Researcher: The target is a putative lipoprotein from Alphaproteobacteria, with this sequence: MSIDIPTFLPEDYFDRQLAAFGMFIDRFGTVQRQFRVTIDGRRTDDGFILDEYFVYDDGALETRQWIVTACGDGLYRGECADVLGHATGRLTDNVLSWHYKFNLPMFGRKVTVLFDDVMALQDGSVMVNRAKVSKWGILLGEVLITFRPVS

The starting design is a 93-residue minibinder: GLRQILSGLARLIQVLADFANGKISRDEMAKRVKALYRELAPLVRAAERAGEDIAEQSDDFASILALALIFIRPEDEADPEIREMARYLAASN

Co-folded model of the target and the binder:
Amino acid sequence: MSIDIPTFLPEDYFDRQLAAFGMFIDRFGTVQRQFRVTIDGRRTDDGFILDEYFVYDDGALETRQWIVTACGDGLYRGECADVLGHATGRLTDNVLSWHYKFNLPMFGRKVTVLFDDVMALQDGSVMVNRAKVSKWGILLGEVLITFRPVS
Amino acid sequence: GLRQILSGLARLIQVLADFANGKISRDEMAKRVKALYRELAPLVRAAERAGEDIAEQSDDFASILALALIFIRPEDEADPEIREMARYLAASN
């Protein structure tokens, strides 16, 4: 029996409240951080907006907002406060790739790192995301995160 | 000067890449990072005091040190030289 691959339209999927659970795994395989995200997403005329509320395993809190534009032909563009320039994405079937440079806090500084995400929608409206985090071609680690609708 | 700073930054990045690619051990990486920090930090500070236009190189140096500290073992965090590098990063904000 083959698995069923759902149709993915980011504007529709993200037009809801989502809960996400994730972790950062460093290049040595050690889980360095775990986190939960509540995501309030809403469709706009041109795409969608995501308000993300992070709670980390050490109790730290973070908020982010993504303003995402659907550019046609499966192309997407995103804006976020800590992103250099803009993010770009491409949807192919149930998979959205997402590429951006992010100012990540490290040791009292912001360090610009590259995020290369692959997000795949699965059955049951579960989305699985793997992000590679790198700088100067040196892999720092990966973020694994799953998304589910709240209700 | 700027040439010495650029050469040192390239070498520091290469040390981290060699570690990441399994070519040197973590202990060897830490040793080389400390040596390059000792060489580069005075050069960067001197250039900054002299008013030289090295903001990009100073930021790169701090970013590379932040990366190096991610790779340092927890048991090495008490090393006085590692702690000095962390203080350098905090002061360069």
């Amino acid at each position: 029996m083959s698995i069923d691959i759902p149709t993915f339209l980011p504007e529709d999927y993200f037009d809801r409240q989502l809960a996400a659970f994730g972790m950062f795994i460093d290049r040595f395989g050690t889980v360095q951080r775990q986190f939960r995200v509540t995501i309030d997403g809403r469709r706009t005329d041109d795409g969608f907006i995501l308000d993300e509320y992070f709670v980390y395993d050490d109790g730290a809190l973070e908020t982010r907002q993504w303003i995402v534009t659907a550019c046609g032909d499966g192309l997407y563009r995103g804006e976020c406060a800590d992103v250099l320039g803009h993010a770009t994405g491409r949807l192919t079937d149930n998979v959205l790739s997402w590429h951006y440079k992010f100012n990540l806090p490290m040791f009292g500084r912001k360090v610009t790192v590259l995020f290369d995400d692959v997000m795949a929608l699965q059955d049951g409206s579960v989305m699985v995301n793997r992000a590679k985090v790198s700088k100067w071609g040196i892999l720092l680690g990966e973020v694994l995160i799953t998304f589910r609708p709240v209700s | 000067g700027l040439r010495q700073i650029l050469s040192g930054l390239a070498r520091l990045i290469q040390v981290l890449a060699d570690f990441a690619n399994g070519k040197i051990s973590r202990d060897e990486m830490a040793k080389r990072v400390k040596a390059l920090y000792r060489e580069l930090a005075p050069l960067v500070r001197a250039a900054e005091r002299a008013g030289e236009d090295i903001a990009e190189q100073s930021d790169d140096f701090a970013s590379i040190l932040a990366l190096a500290l991610i790779f340092i073992r927890p048991e090495d965090e008490a090393d006085p030289e590692i702690r000095e590098m962390a203080r350098y990063l905090a002061a360069s904000n």

How does it sit on the target?

Modeller: The binder is helical, and the model cannot place it on the target with any confidence. All the structures and outcomes here are computed, and none is measured in an experiment.

Researcher: The first candidate changes the binder's Asp59 to Tyr and Ala66 to Leu, both in helix 3. How does it fare?

Modeller: It ranks lower than the start, which remains the incumbent. Neither design has a reliable placement, so contacts cannot explain the difference.

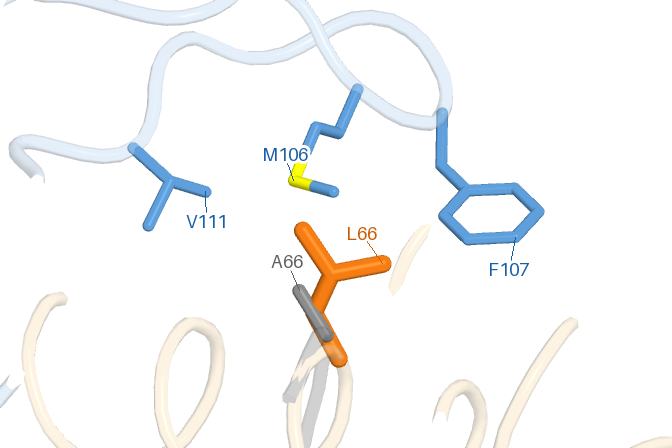
Ala66 to Leu, with the old side chain in gray, the new one in orange, and the target's Met106, Phe107 and Val111 in blue. These views use one predicted model apiece and draw its polar contacts as dashes; the text follows the consensus of the predictions, so the two can differ.

Researcher: What about Asp60 to Pro with Phe71 to Val, in the same helix?

Modeller: That pair is expected to hurt, and it is dropped. Proline tends to disrupt helices and valine offers less nonpolar surface than phenylalanine, but the pose stays uncertain and neither change can be singled out.

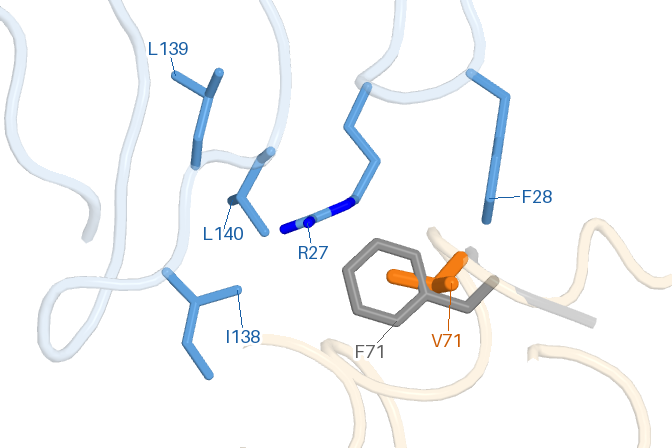
Phe71 to Val, shown with the target's Arg27, Phe28, Ile138 and Leu140.

Researcher: And Ala66 to Ile, together with Asn93 to Phe in the binder's tail?

Modeller: It comes out behind the start in the prediction. Both changes add hydrophobic bulk, yet the binder still finds no dependable position, so there are no trustworthy contacts to interpret.

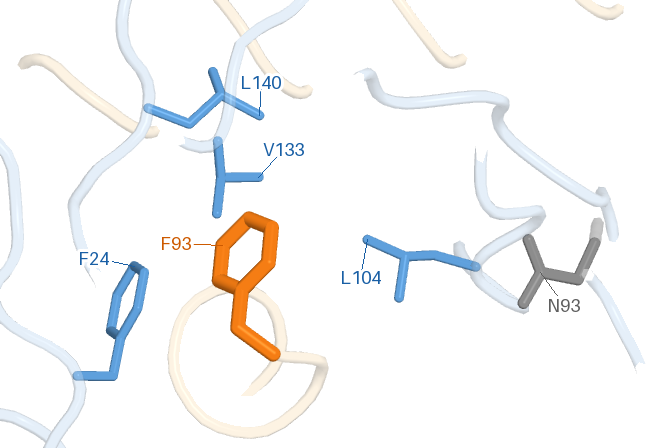
Asn93 to Phe, with the old binder overlaid on the new pose, beside the target's Phe24, Leu104, Val133 and Leu140.

Researcher: What does Leu67 to Ile do on its own, in helix 3?

Modeller: It ranks far higher and becomes the incumbent. Where the start has no clear placement, this design has one, with Ile67 nestled against the target's Lys135, Trp136 and Leu140. Leucine and isoleucine are the same size, but isoleucine branches closer to the backbone, so the gain probably reflects a better match of shape.

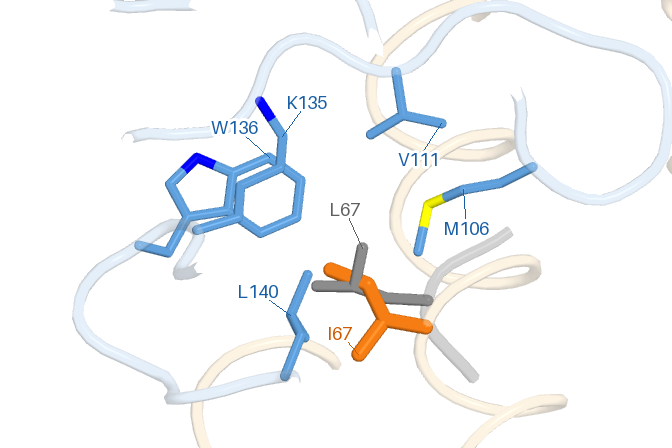
Leu67 to Ile, among the target's Met106, Val111, Lys135, Trp136 and Leu140.

Researcher: With Ile67 carried forward, how does Ile13 to Phe in helix 1 do?

Modeller: That candidate is far less likely to bind, by the model. Ile13 rests against the target's Trp136, and with phenylalanine the whole pose becomes uncertain. The larger, rigid ring may not fit beside the tryptophan, and Ile13 stays.

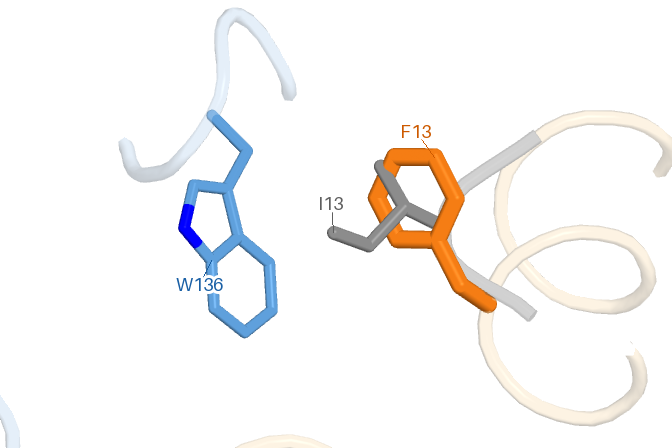
Ile13 to Phe, beside the target's Trp136.

Researcher: Suppose Ala66 to Leu is paired with Ser92 to Asn, in the tail loop.

Modeller: The result is a poorer predicted binder, so neither is kept. Ala66 touches the target's Met106, and leucine reaches its Phe107 too, while position 92 only grazes the target's Arg109 either way. Meanwhile the binder's Leu69 loses Phe107, its Asn93 leaves Arg109, and its Arg73 loses a hydrogen bond to the target's Thr30. Leucine may be gaining contact at a neighbour's expense, though this pair cannot establish that.

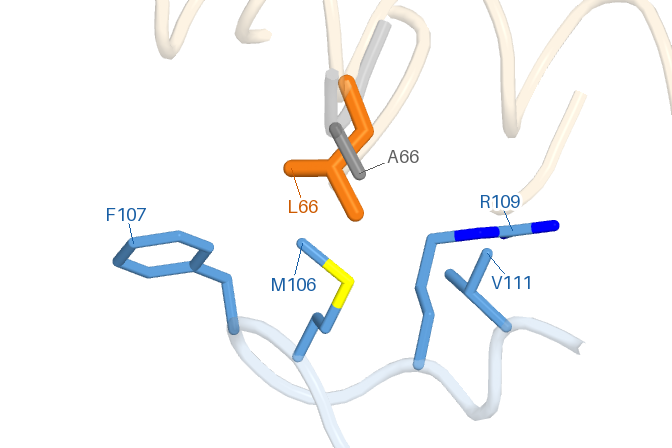
Ala66 to Leu, with the target's Met106, Phe107, Arg109 and Val111.

Researcher: How about Ile64 to Lys, in helix 3?

Modeller: It ranks far lower, and the incumbent stands. Both side chains lie against the target's Trp136. Elsewhere, the target's Ile138 trades the binder's Ala17 for Ala20, and the binder's Ile67 picks up the target's Met106. Those shifts hardly explain so large a fall. A plausible cost is putting a charge where a branched hydrocarbon covers the ring.

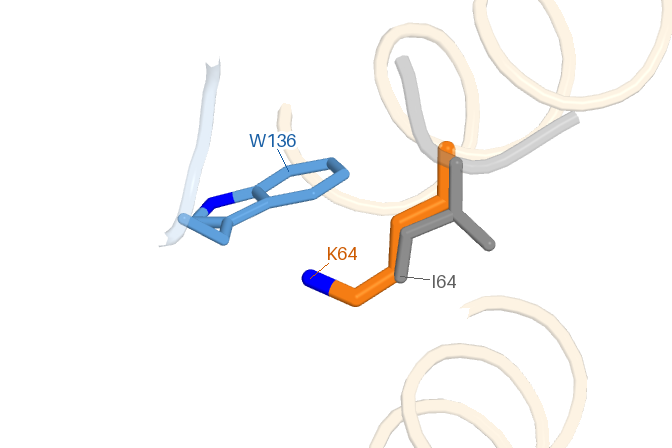
Ile64 to Lys, next to the target's Trp136.

Researcher: What happens with Ala17 to Ser in helix 1 and Ile70 to Leu in helix 3?

Modeller: This candidate comes out far ahead in the prediction, and both changes are carried forward. Position 17 touches the target's Ile138 before and after. Position 70 keeps the target's Met106 but exchanges its Phe107 for Leu140. The binder's Arg73 gives up the target's Phe28 and Thr30, and its Asn93 leaves the target's Arg109, so those contacts seem dispensable. Leucine may sit better against the target's strands, but the credit cannot be divided between the two changes.

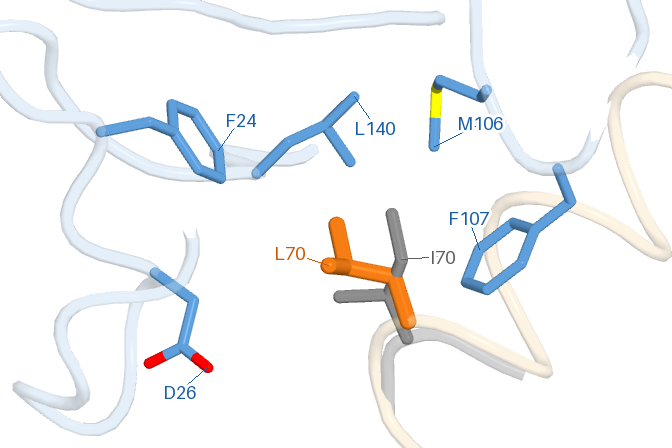
Ile70 to Leu, among the target's Phe24, Asp26, Met106, Phe107 and Leu140.

Researcher: On that incumbent, what does Ala66 to Leu do alone?

Modeller: It is expected to hurt, so alanine stays. Again leucine adds the target's Phe107 to the existing Met106 contact, and again the binder's Leu69 loses Phe107. The binder's Ser63 also shifts from the target's Val111 to its Lys135 and Trp136. Every candidate with a larger residue at 66 has fallen behind, and this one isolates the change, suggesting that room is limited.

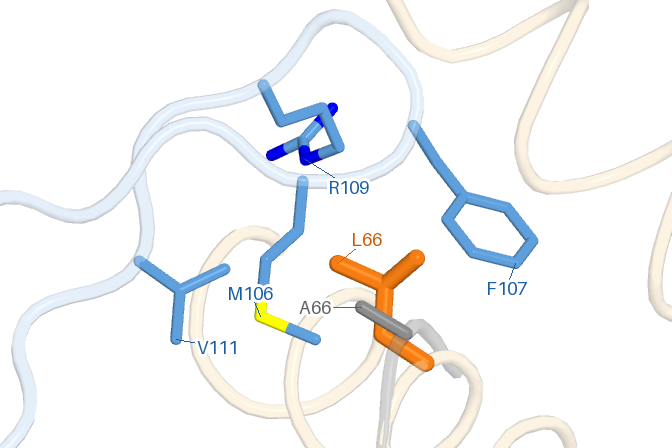
Ala66 to Leu, seen against the target's Met106, Phe107, Arg109 and Val111.

Researcher: And Ser63 to Met, one turn back along helix 3?

Modeller: That makes a far poorer predicted binder and is set aside. Serine sits against the target's Val111, whereas with methionine the model cannot settle on a pose. The long side chain probably crowds a spot where the helix runs close to the target.

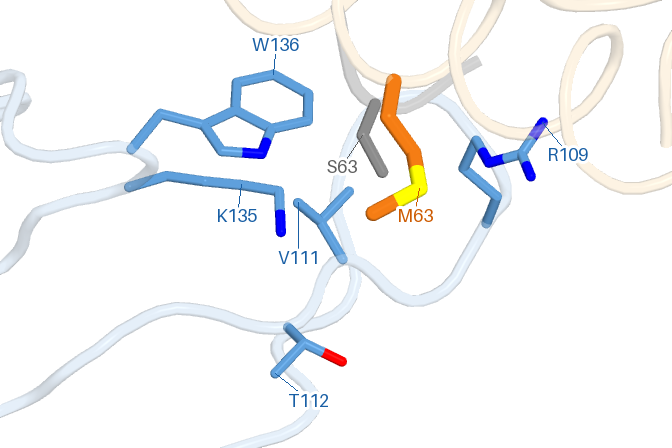
Ser63 to Met, with the target's Arg109, Val111, Thr112, Lys135 and Trp136.

Researcher: What about Ala20 to Leu, in helix 1?

Modeller: It falls far behind the incumbent in the prediction. The backbone hydrogen bond to the target's Arg27 survives, and leucine adds contact with that residue and the target's Phe28 and Ile138. However, the binder's Ser17 and Phe71 lose Ile138, and its Arg26 loses Phe28. Leucine seems to displace its neighbours, and new contacts from the binder's Phe71 to the target's Asp26, and from its Asn93 to the target's Arg109, do not compensate.

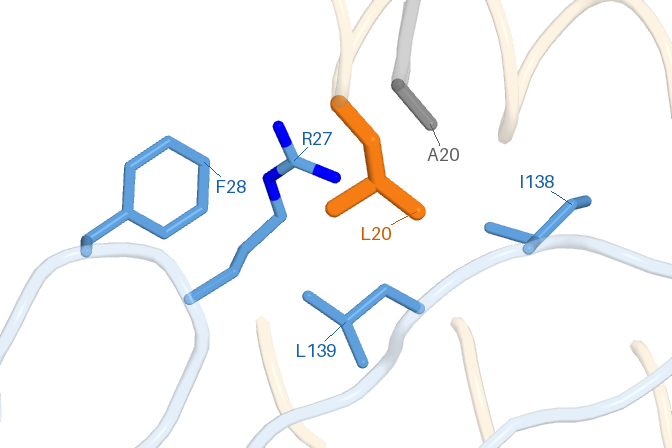
Ala20 to Leu, beside the target's Arg27, Phe28, Ile138 and Leu139.

Researcher: Next door in that helix, how does Phe19 to Ala fare?

Modeller: It is more likely to bind, by the model, and takes over as the incumbent. Phe19 leans on the target's Phe28, which alanine only brushes. In exchange, the binder's Ser63 gains the target's Lys135 and Trp136, and its Leu70 gains the target's Phe24. Removing the ring may let helix 3 settle more closely.

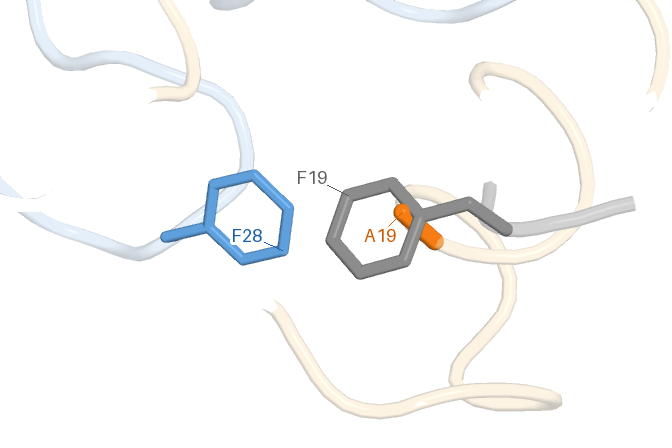
Phe19 to Ala, next to the target's Phe28.

Researcher: Keeping Ala19, what comes of Ala62 to Glu in helix 3?

Modeller: It ranks about level, so the incumbent is unchanged. Alanine already touches the target's Arg109, and glutamate adds a salt bridge to it. But the binder's Ser92 loses its hydrogen bonds to that same arginine, so one polar interaction may simply replace another.

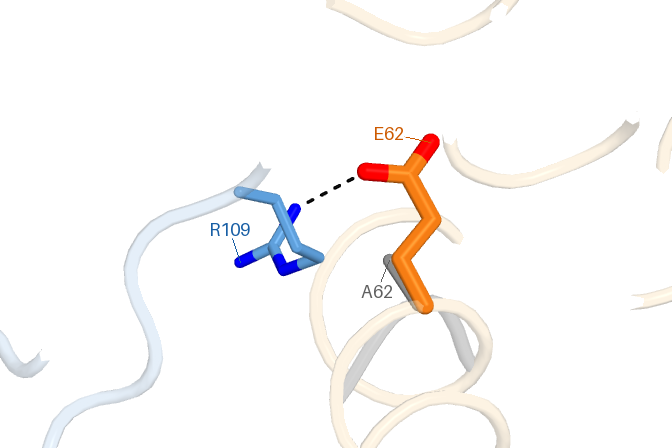
Ala62 to Glu, with the target's Arg109.

Researcher: How does Arg26 to Lys do, in the binder's helix 2?

Modeller: It is expected to hurt badly and is not kept. Arg26 lies against the target's Phe28, and with lysine the placement becomes unreliable. Since both are positive, charge alone seems insufficient. Arginine's flat guanidinium group may suit the aromatic ring better.

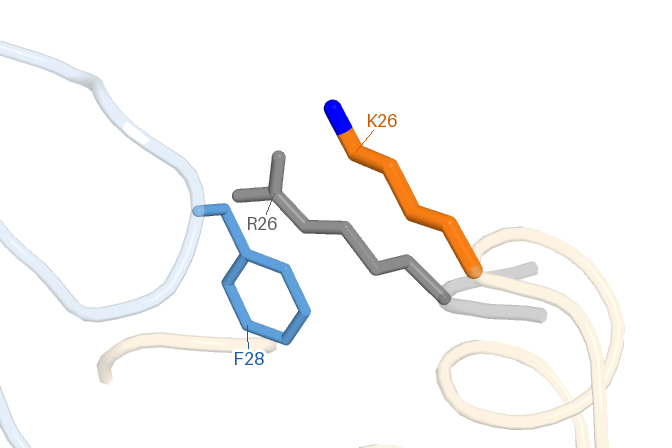
Arg26 to Lys, with the variant overlaid on the earlier design's pose, beside the target's Phe28.

Researcher: And Arg26 to Ile, combined with Asp60 to Tyr in helix 3?

Modeller: The pair ranks far lower and is discarded. In the incumbent, Arg26 meets the target's Phe28 and Asp60 meets the target's Trp136, while this candidate has no dependable pose. That fits a preference for arginine at 26, although the tyrosine could also be responsible.

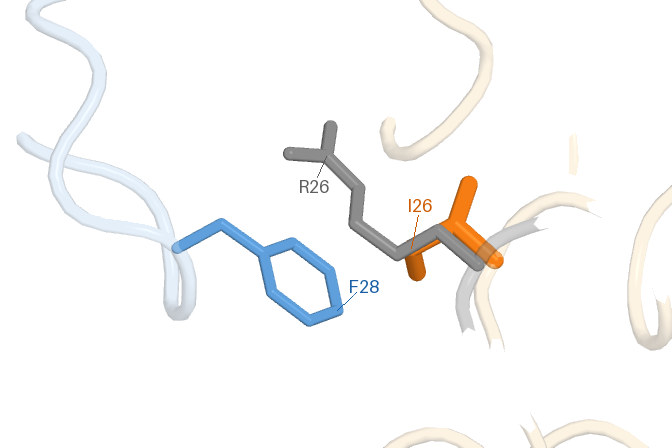
Arg26 to Ile, shown with the target's Phe28.

Researcher: Which design is best overall?

Modeller: The one carrying Ala17 to Ser, Phe19 to Ala, Leu67 to Ile and Ile70 to Leu. It ranks far higher than the start, and its interface is predicted with confidence. Its sequence is: GLRQILSGLARLIQVLSDAANGKISRDEMAKRVKALYRELAPLVRAAERAGEDIAEQSDDFASILAIALLFIRPEDEADPEIREMARYLAASN

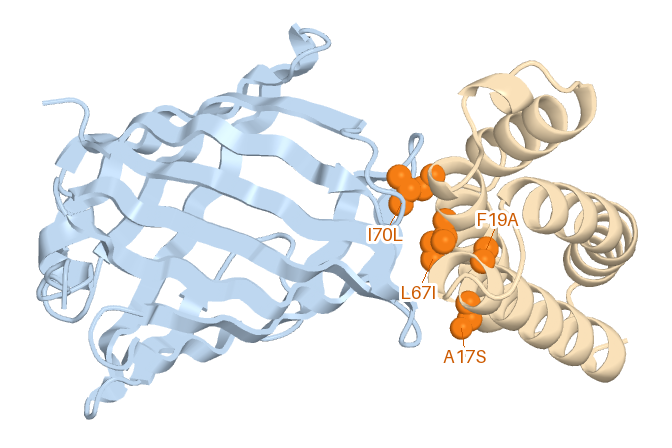
The whole final complex, with the target in pale blue, the binder in pale orange, and the side chains that differ from the start as orange spheres.

Researcher: So what does this target want from a binder?

Modeller: The predictions favor a closely fitted, largely nonpolar face on helix 3. The binder's Ile67 meets the target's Lys135, Trp136 and Leu140, its Leu70 meets the target's Phe24 and Met106, and its Phe71 meets the target's Phe28, Ile138 and Leu140. The evidence is clearest for isoleucine at 67, since Leu70 shares its gain with Ser17. Isoleucines at binder positions 13 and 64 are favored against the target's Trp136, and arginine at binder position 26 against its Phe28. The binder's Asp59 and Ser92 supply polar partners for the target's Arg109, where another salt bridge brings no predicted gain.

The predictions also favor small side chains at binder positions 19, 20, 63 and 66. They argue against bulk there, even when it adds local contact, and against phenylalanine at 13 or lysine at 26 or 64.